Q: The target is a response regulatory domain-containing protein from the Bacteroidota/Chlorobiota group.

Target sequence: MSKDTVLVVEDDQLLREVIEDLLQIYEIKVKTVGSSIEADAWLEAHIPDIIICDLFLPTESGIQWLNKVSDRLIKRNSSVILLSADHQRTDEMLKDGPISPLVKHQLKKPFKNDELVRLINLLQVNT

Starting nanobody, numbered sequentially along the chain: QVQLVESGGGPVEAGGSLRLSCAASGRPFFVMDKAWFRQAPGKEREFLSVLRVLSNSTSIADSVKGRFTMSRDPAKITVYLQMNGLKPEDTAVYYCAASNTLGLDAFDKPEEYDDWGQGTQVTVSS

The predicted pose of the binder on its target:
């Protein structure tokens, strides 16, 4: 299984740029997008091993969007890391939804650089 | 881990100016929040300024606002503390620090910083 591409869906441009720089420093292939629309376009030609997705996106929740695209993620057995600005009650949003088994971690903002990198490496090694 | 080295300290007369530099070894420095602290003899470390990556902005402690300015070079590998109007009470060891936390809230707390330089002495004579 390839560990090549992590997809990051995050609407904050500065955070997107920082995460991209961080992952490149650690030689992790990454694609960043600022919206679910851009993510949908990328997914037409690519399937990532890992998606890092903000819980809150401009037009919909990250979980709602992930459920909409879950068919291909499930087939690929992609892993999902959710980003949140504070602890939210995500259990209600995840139950009954097809993306729920793929969500491996929730990462609360603010987070440590090495924590994100460690989670990605763990998921890529075990896949 | 980045290694941080401060420079530019030394003796200076009251009313004078100094520019401190903090050089880093390591690319993670680009994505870390960076701060200046100082510690006078017998006192705790005092926050002076922070450069915050996620807002691309600086914050300056009220005690030195208007006299001290933090900046960085265009390559983002060195940060500076410009100190003007120096007073004898500015005598201290000055430290550069960096944090691995993205989006640090408590930026004025020393325990939030993961990497520290060895410090540079500033001595302001009257």
């Amino acid at each position: 299984m390839s560990k090549d591409t992590v997809l990051v869906v995050e609407d904050d441009q500065l955070l997107r740029e920082v995460i991209e720089d961080l992952l490149q420093i650690y030689e992790i292939k990454v694609k960043t997008v600022g919206s679910s629309i851009e993510a949908d376009a990328w997914l037409e030609a690519h399937i990532p091993d890992i998606i890092i997705c903000d819980l809150f996106l401009p037009t919909e929740s990250g979980i709602q969007w992930l459920n909409k695209v879950s068919d291909r993620l499930i087939k690929r057995n992609s892993s999902v890391i959710l980003l949140s600005a504070d602890h939210q009650r995500t259990d209600e949003m995840l139950k009954d939804g097809p993306i729920s088994p793929l969500v491996k971690h929730q990462l609360k903002k603010p987070f440590k650089n090495d924590e994100l990198v460690r989670l990605i490496n763990l998921l890529q090694v075990n896949t | 881990q980045v290694q941080l080295v401060e420079s530019g300290g030394g003796p200076v007369e009251a009313g004078g100016s100094l520019r401190l530099s903090c050089a880093a070894s390591g690319r993670p420095f680009f994505v870390m929040d960076k701060a200046w602290f100082r510690q006078a003899p017998g006192k705790e470390r005092e926050f002076l300024s922070v450069l915050r990556v996620l807002s691309n902005s600086t914050s300056i402690a009220d005690s030195v606002k208007g006299r001290f300015t933090m900046s960085r070079d265009p390559a983002k590998i060195t940060v500076y503390l410009q100190m003007n109007g120096l007073k004898p009470e500015d005598t201290a060891v000055y430290y550069c620090a960096a944090s691995n936390t993205l989006g640090l809230d408590a930026f004025d707390k020393p325990e939030e910083y993961d990497d520290w330089g060895q410090g540079t002495q500033v001595t302001v004579s009257s």

A: All structures and binding effects here are inferred by computation, not observed.

Q: With the starting nanobody as the template, does R27I/G103K sacrifice binding strength?

A: Yes, predicted strength falls sharply. In the template, R27 in CDR1 rests against the target's I25, and G103 in CDR3 grazes the target's P110. The mutant has no reliable docked structure, so either mutation could be responsible.

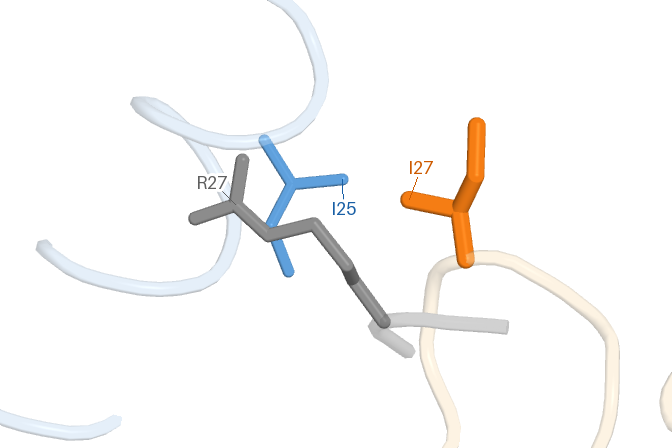
R27I beside the target's I25, with the old side chain gray, the new one orange and target residues blue. In every panel, a dashed line is a polar contact in that particular model; some don't hold up in repeat predictions, and the text doesn't count them.

Q: Is the L54M/L102F version a better binder than the template?

A: No, it is predicted to be far poorer, with no dependable binding mode. L54 in CDR2 normally covers the target's L15 and V18. L102 in CDR3 lies against the target's V18, F111 and N113 and forms a backbone hydrogen bond with F111. Both replacements are hydrophobic, so shape may be the problem.

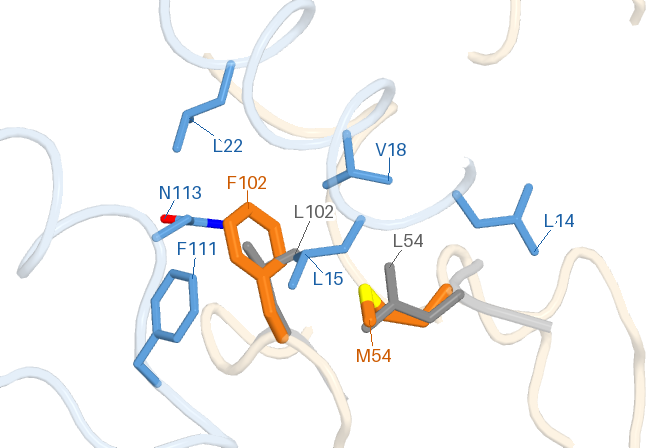
L54M and L102F with target residues L14, L15, V18, L22, F111 and N113.

Q: Does L102I/L104S render the binder less effective?

A: No, it is modelled as more effective and becomes the template. I102 keeps the leucine's contacts, backbone bond included. S104 brushes the target's P110, whereas L104 had no consistent partner. The binder's N100 also gains packing and another hydrogen bond with the target's N113. The pair may help CDR3 settle against the target.

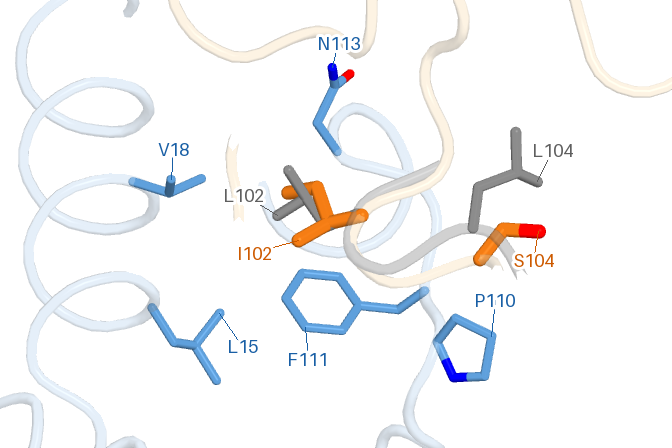
L102I and L104S with target residues L15, V18, P110, F111 and N113.

Q: Does T101Y/I102Q cost binding strength?

A: Yes, predicted strength drops. Y101 in CDR3 still meets the target's P110 and K112 but loses the threonine's hydrogen bond to K112. Q102 keeps the isoleucine's contacts. It and the backbone of the binder's V31 gain hydrogen bonds to the target's N113, while N100 loses one. A polar amide may be a poor neighbor for the target's hydrophobic V18 and F111.

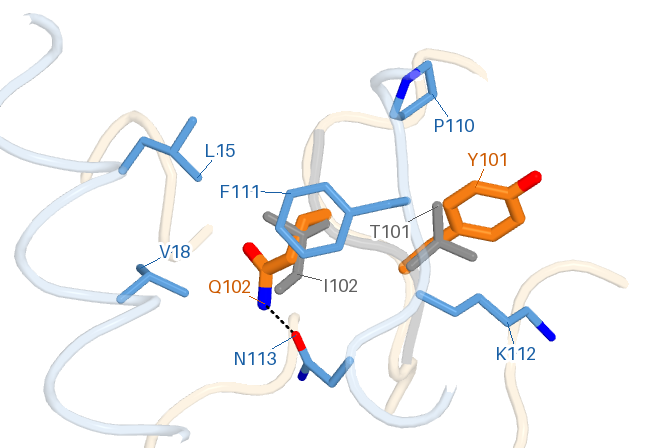
T101Y and I102Q with target residues L15, V18, P110, F111, K112 and N113.

Q: Is V31A/T101S an improvement on the template?

A: No, it is predicted to bind much worse, and its placement becomes uncertain. V31 in CDR1 normally sits against the target's V18, D21 and L22, and T101 against the target's P110 and K112. Both mutations trim away carbon, plausibly leaving too little packing.

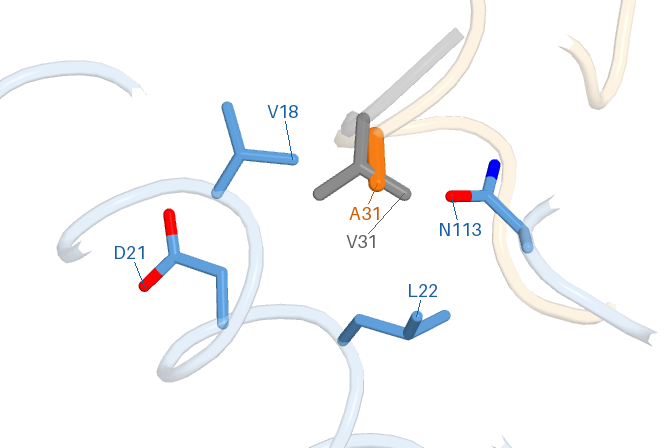
V31A with target residues V18, D21, L22 and N113.

Q: Does P28W/G103T make the binder less effective?

A: Yes, far less in the prediction, which finds no convincing complex. The template's P28 in CDR1 leans on the target's I25 and Y26, while G103 skims the target's P110. Proline restricts a backbone and glycine permits unusual turns, so replacing either might reshape its loop.

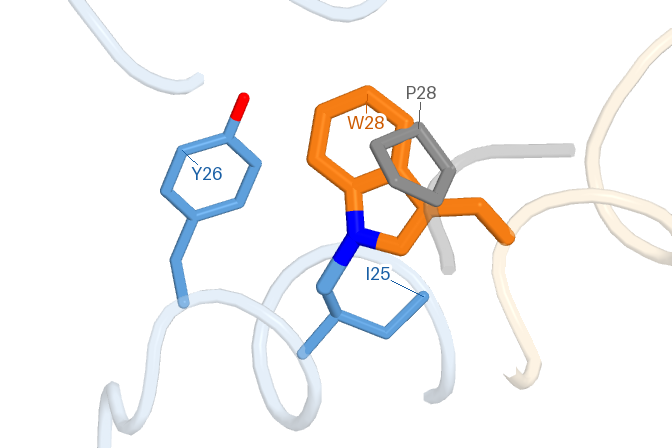
P28W with target residues I25 and Y26.

Q: Does S55W/I102E sacrifice strength?

A: Yes, a large loss is predicted, with no trustworthy docking. S55 in CDR2 only grazes the target's L14, and tryptophan adds considerable bulk there. Glutamate at 102 would bring a charge beside the target's V18 and F111, where shedding its water could be costly.

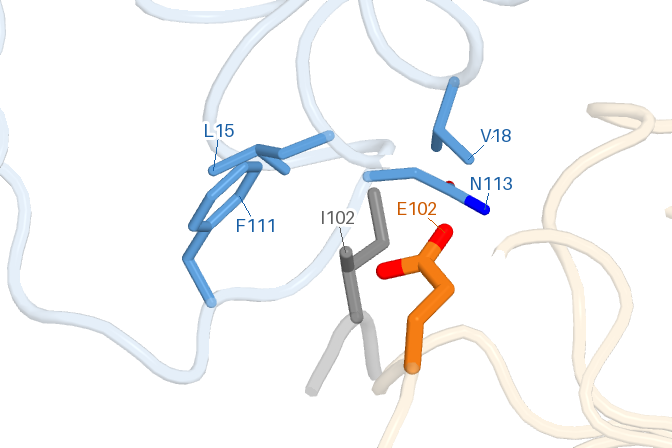
I102E, laid onto the template's pose, with target residues L15, V18, F111 and N113.

Q: Is the I102F/G103D version the better binder?

A: No, it is computed to be far poorer and cannot be placed reliably. The mutations alter the binder's contact with the target's V18, F111 and N113, and the glycine next to the target's P110. Phenylalanine at 102 has now appeared in two such mutants, suggesting that its ring fits badly, though neither tests it alone.

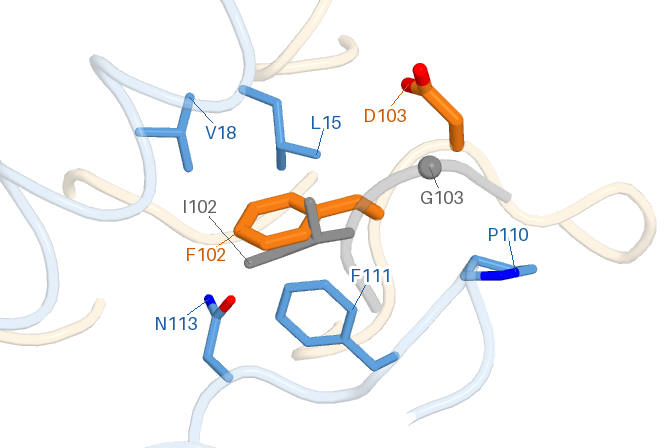
I102F and G103D with target residues L15, V18, P110, F111 and N113.

Q: Does R27E/M32W render the binder less effective?

A: Yes, predicted binding is much weaker, with no settled arrangement. R27E reverses the charge of a CDR1 residue resting on the target's I25. M32W enlarges one that just reaches the target's N113. Those modest contacts do not explain so large a loss.

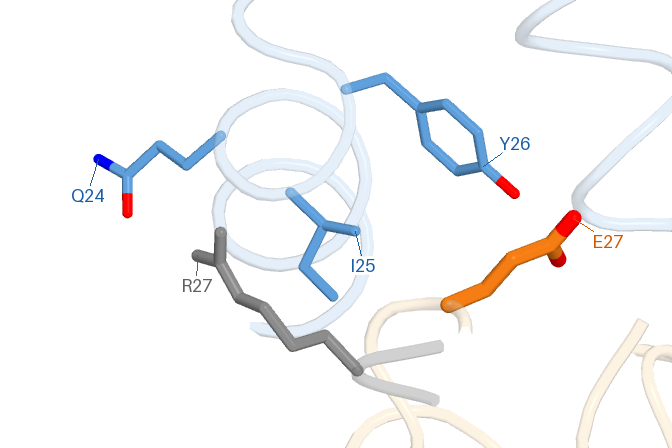
R27E, laid onto the template's pose, with target residues Q24, I25 and Y26.

Q: Does L54I/G103H give up binding strength?

A: Yes, a great deal in the prediction, although it still docks. I54 keeps the target's V18 but trades L15 for L14. H103 makes only glancing contact with the target's D12, K109 and P110. The binder's V31 also shifts from the target's V18 toward I25. Histidine may nudge the binder out of position while adding little packing.

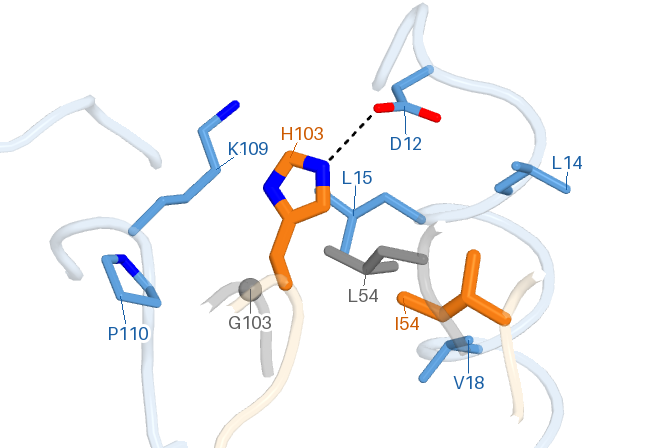
L54I and G103H with target residues D12, L14, L15, V18, K109 and P110.

Q: Is N100W/I102L better than the template?

A: No, it is predicted to be far worse and lacks a credible bound structure. N100 in CDR3 normally packs and hydrogen-bonds with the target's N113. Leucine at 102 already sits against the target's V18 and F111 in the starting design, so crowding by W100 is the likelier cause.

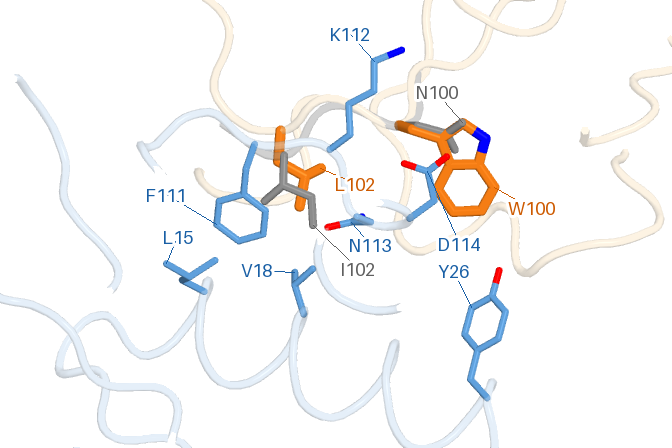
N100W and I102L with target residues L15, V18, Y26, F111, K112, N113 and D114.

Q: Does R27V/T101E make the binder less effective?

A: Yes, it is modelled as less effective. V27 keeps the target's I25 and adds Y26. E101 still touches the target's K112, but forms no salt bridge and loses both the hydrogen bond and the target's P110, which S104 now packs against. The binder's V31 lets go of the target's D21 and L22, and its V53 leaves V18. The lost packing probably outweighs the gains.

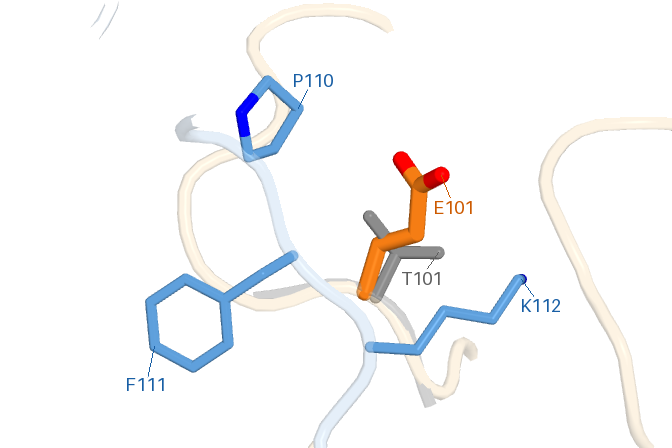
T101E with target residues P110, F111 and K112.

Q: Does V31F/N56I sacrifice binding strength?

A: Yes, predicted strength falls steeply, and no clear binding mode emerges. N56 in CDR2 only skims the target's L14, whereas V31 lies against the target's V18, D21 and L22. Both smaller and larger residues at 31 have now fared badly, hinting at a valine-sized space, though each came with another mutation.

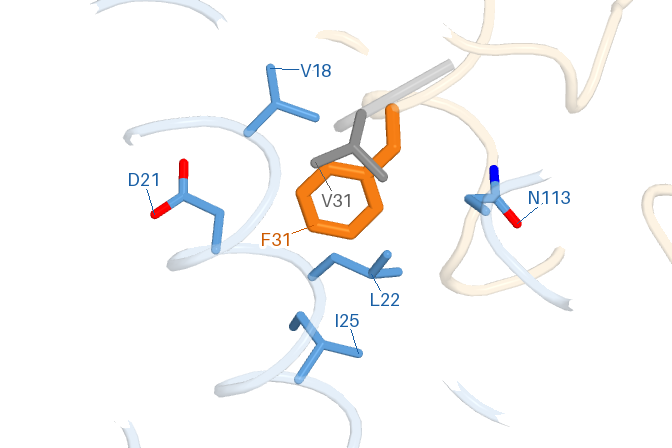
V31F with target residues V18, D21, L22, I25 and N113.

Q: Is the N100S/T101W version a better binder than the template?

A: Yes, it is predicted to be better and becomes the template. S100 retains the backbone bond to the target's N113 but gives up the asparagine's other contacts. W101 loses the hydrogen bond to the target's K112 yet spans P110, F111 and K112, and the binder's S104 now packs against P110. The broad indole may cover this loop better than tyrosine, which gained no F111 contact, though the serine may also contribute.

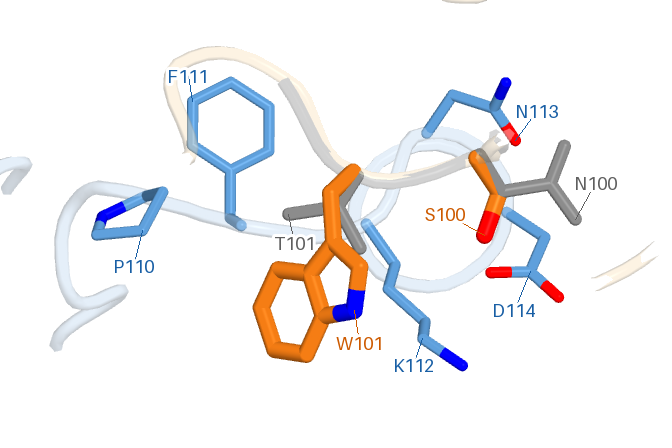
N100S and T101W with target residues P110, F111, K112, N113 and D114.

Q: Does V53P/L54P render the binder less effective?

A: No, it is modelled as more effective, and both mutations are kept. In CDR2, P53 has only a light touch on the target's V18, which V53 packed against. P54 meets the target's L14, E17 and V18, where leucine met L15 and V18. The binder's R27 also gains the target's Y26. Reaching L14 is probably not enough, since I54 did that too. The two prolines may instead stiffen the loop in a shape that suits the helix.

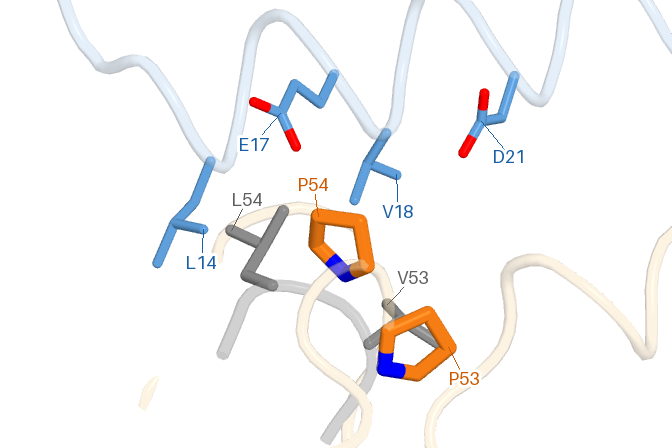
V53P and L54P, with the previous binder laid onto the new pose, beside target residues L14, E17, V18 and D21.

Q: Which design is best overall?

A: That last mutant, which carries V53P/L54P/N100S/T101W/L102I/L104S. It is predicted to bind far better than the starting nanobody, with a confidently modelled interface.

Final sequence: QVQLVESGGGPVEAGGSLRLSCAASGRPFFVMDKAWFRQAPGKEREFLSVLRPPSNSTSIADSVKGRFTMSRDPAKITVYLQMNGLKPEDTAVYYCAASSWIGSDAFDKPEEYDDWGQGTQVTVSS

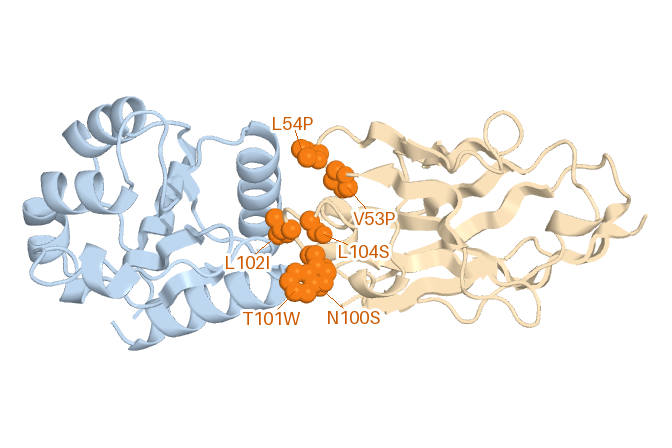
The whole final complex, with the target pale blue, the binder pale orange and side chains that differ from the start as orange spheres.

Q: What does this target want from a binder?

A: The predictions favor covering its largely hydrophobic helical face, from L14 to Y26, while gripping its P110 to N113 stretch.

On the helix, the binder's R27, F30 and V31 gather around the target's I25, with compact V31 also meeting D21 and L22. Prolines at binder positions 53 and 54 suit the end near the target's L14, E17 and V18.

In CDR3, the predictions favor small residues at 100 and 104, tryptophan at 101 and a branched aliphatic side chain at 102. The backbones of S100 and I102 hydrogen-bond to the target's N113 and F111, respectively, and the binder's D114 forms a salt bridge with the target's K112.

They disfavor aromatic, polar or charged residues at binder position 102, bulk at 100, resizing V31, and replacing R27, P28 or G103. Every mutation came in a pair, so these preferences for individual positions remain inferences.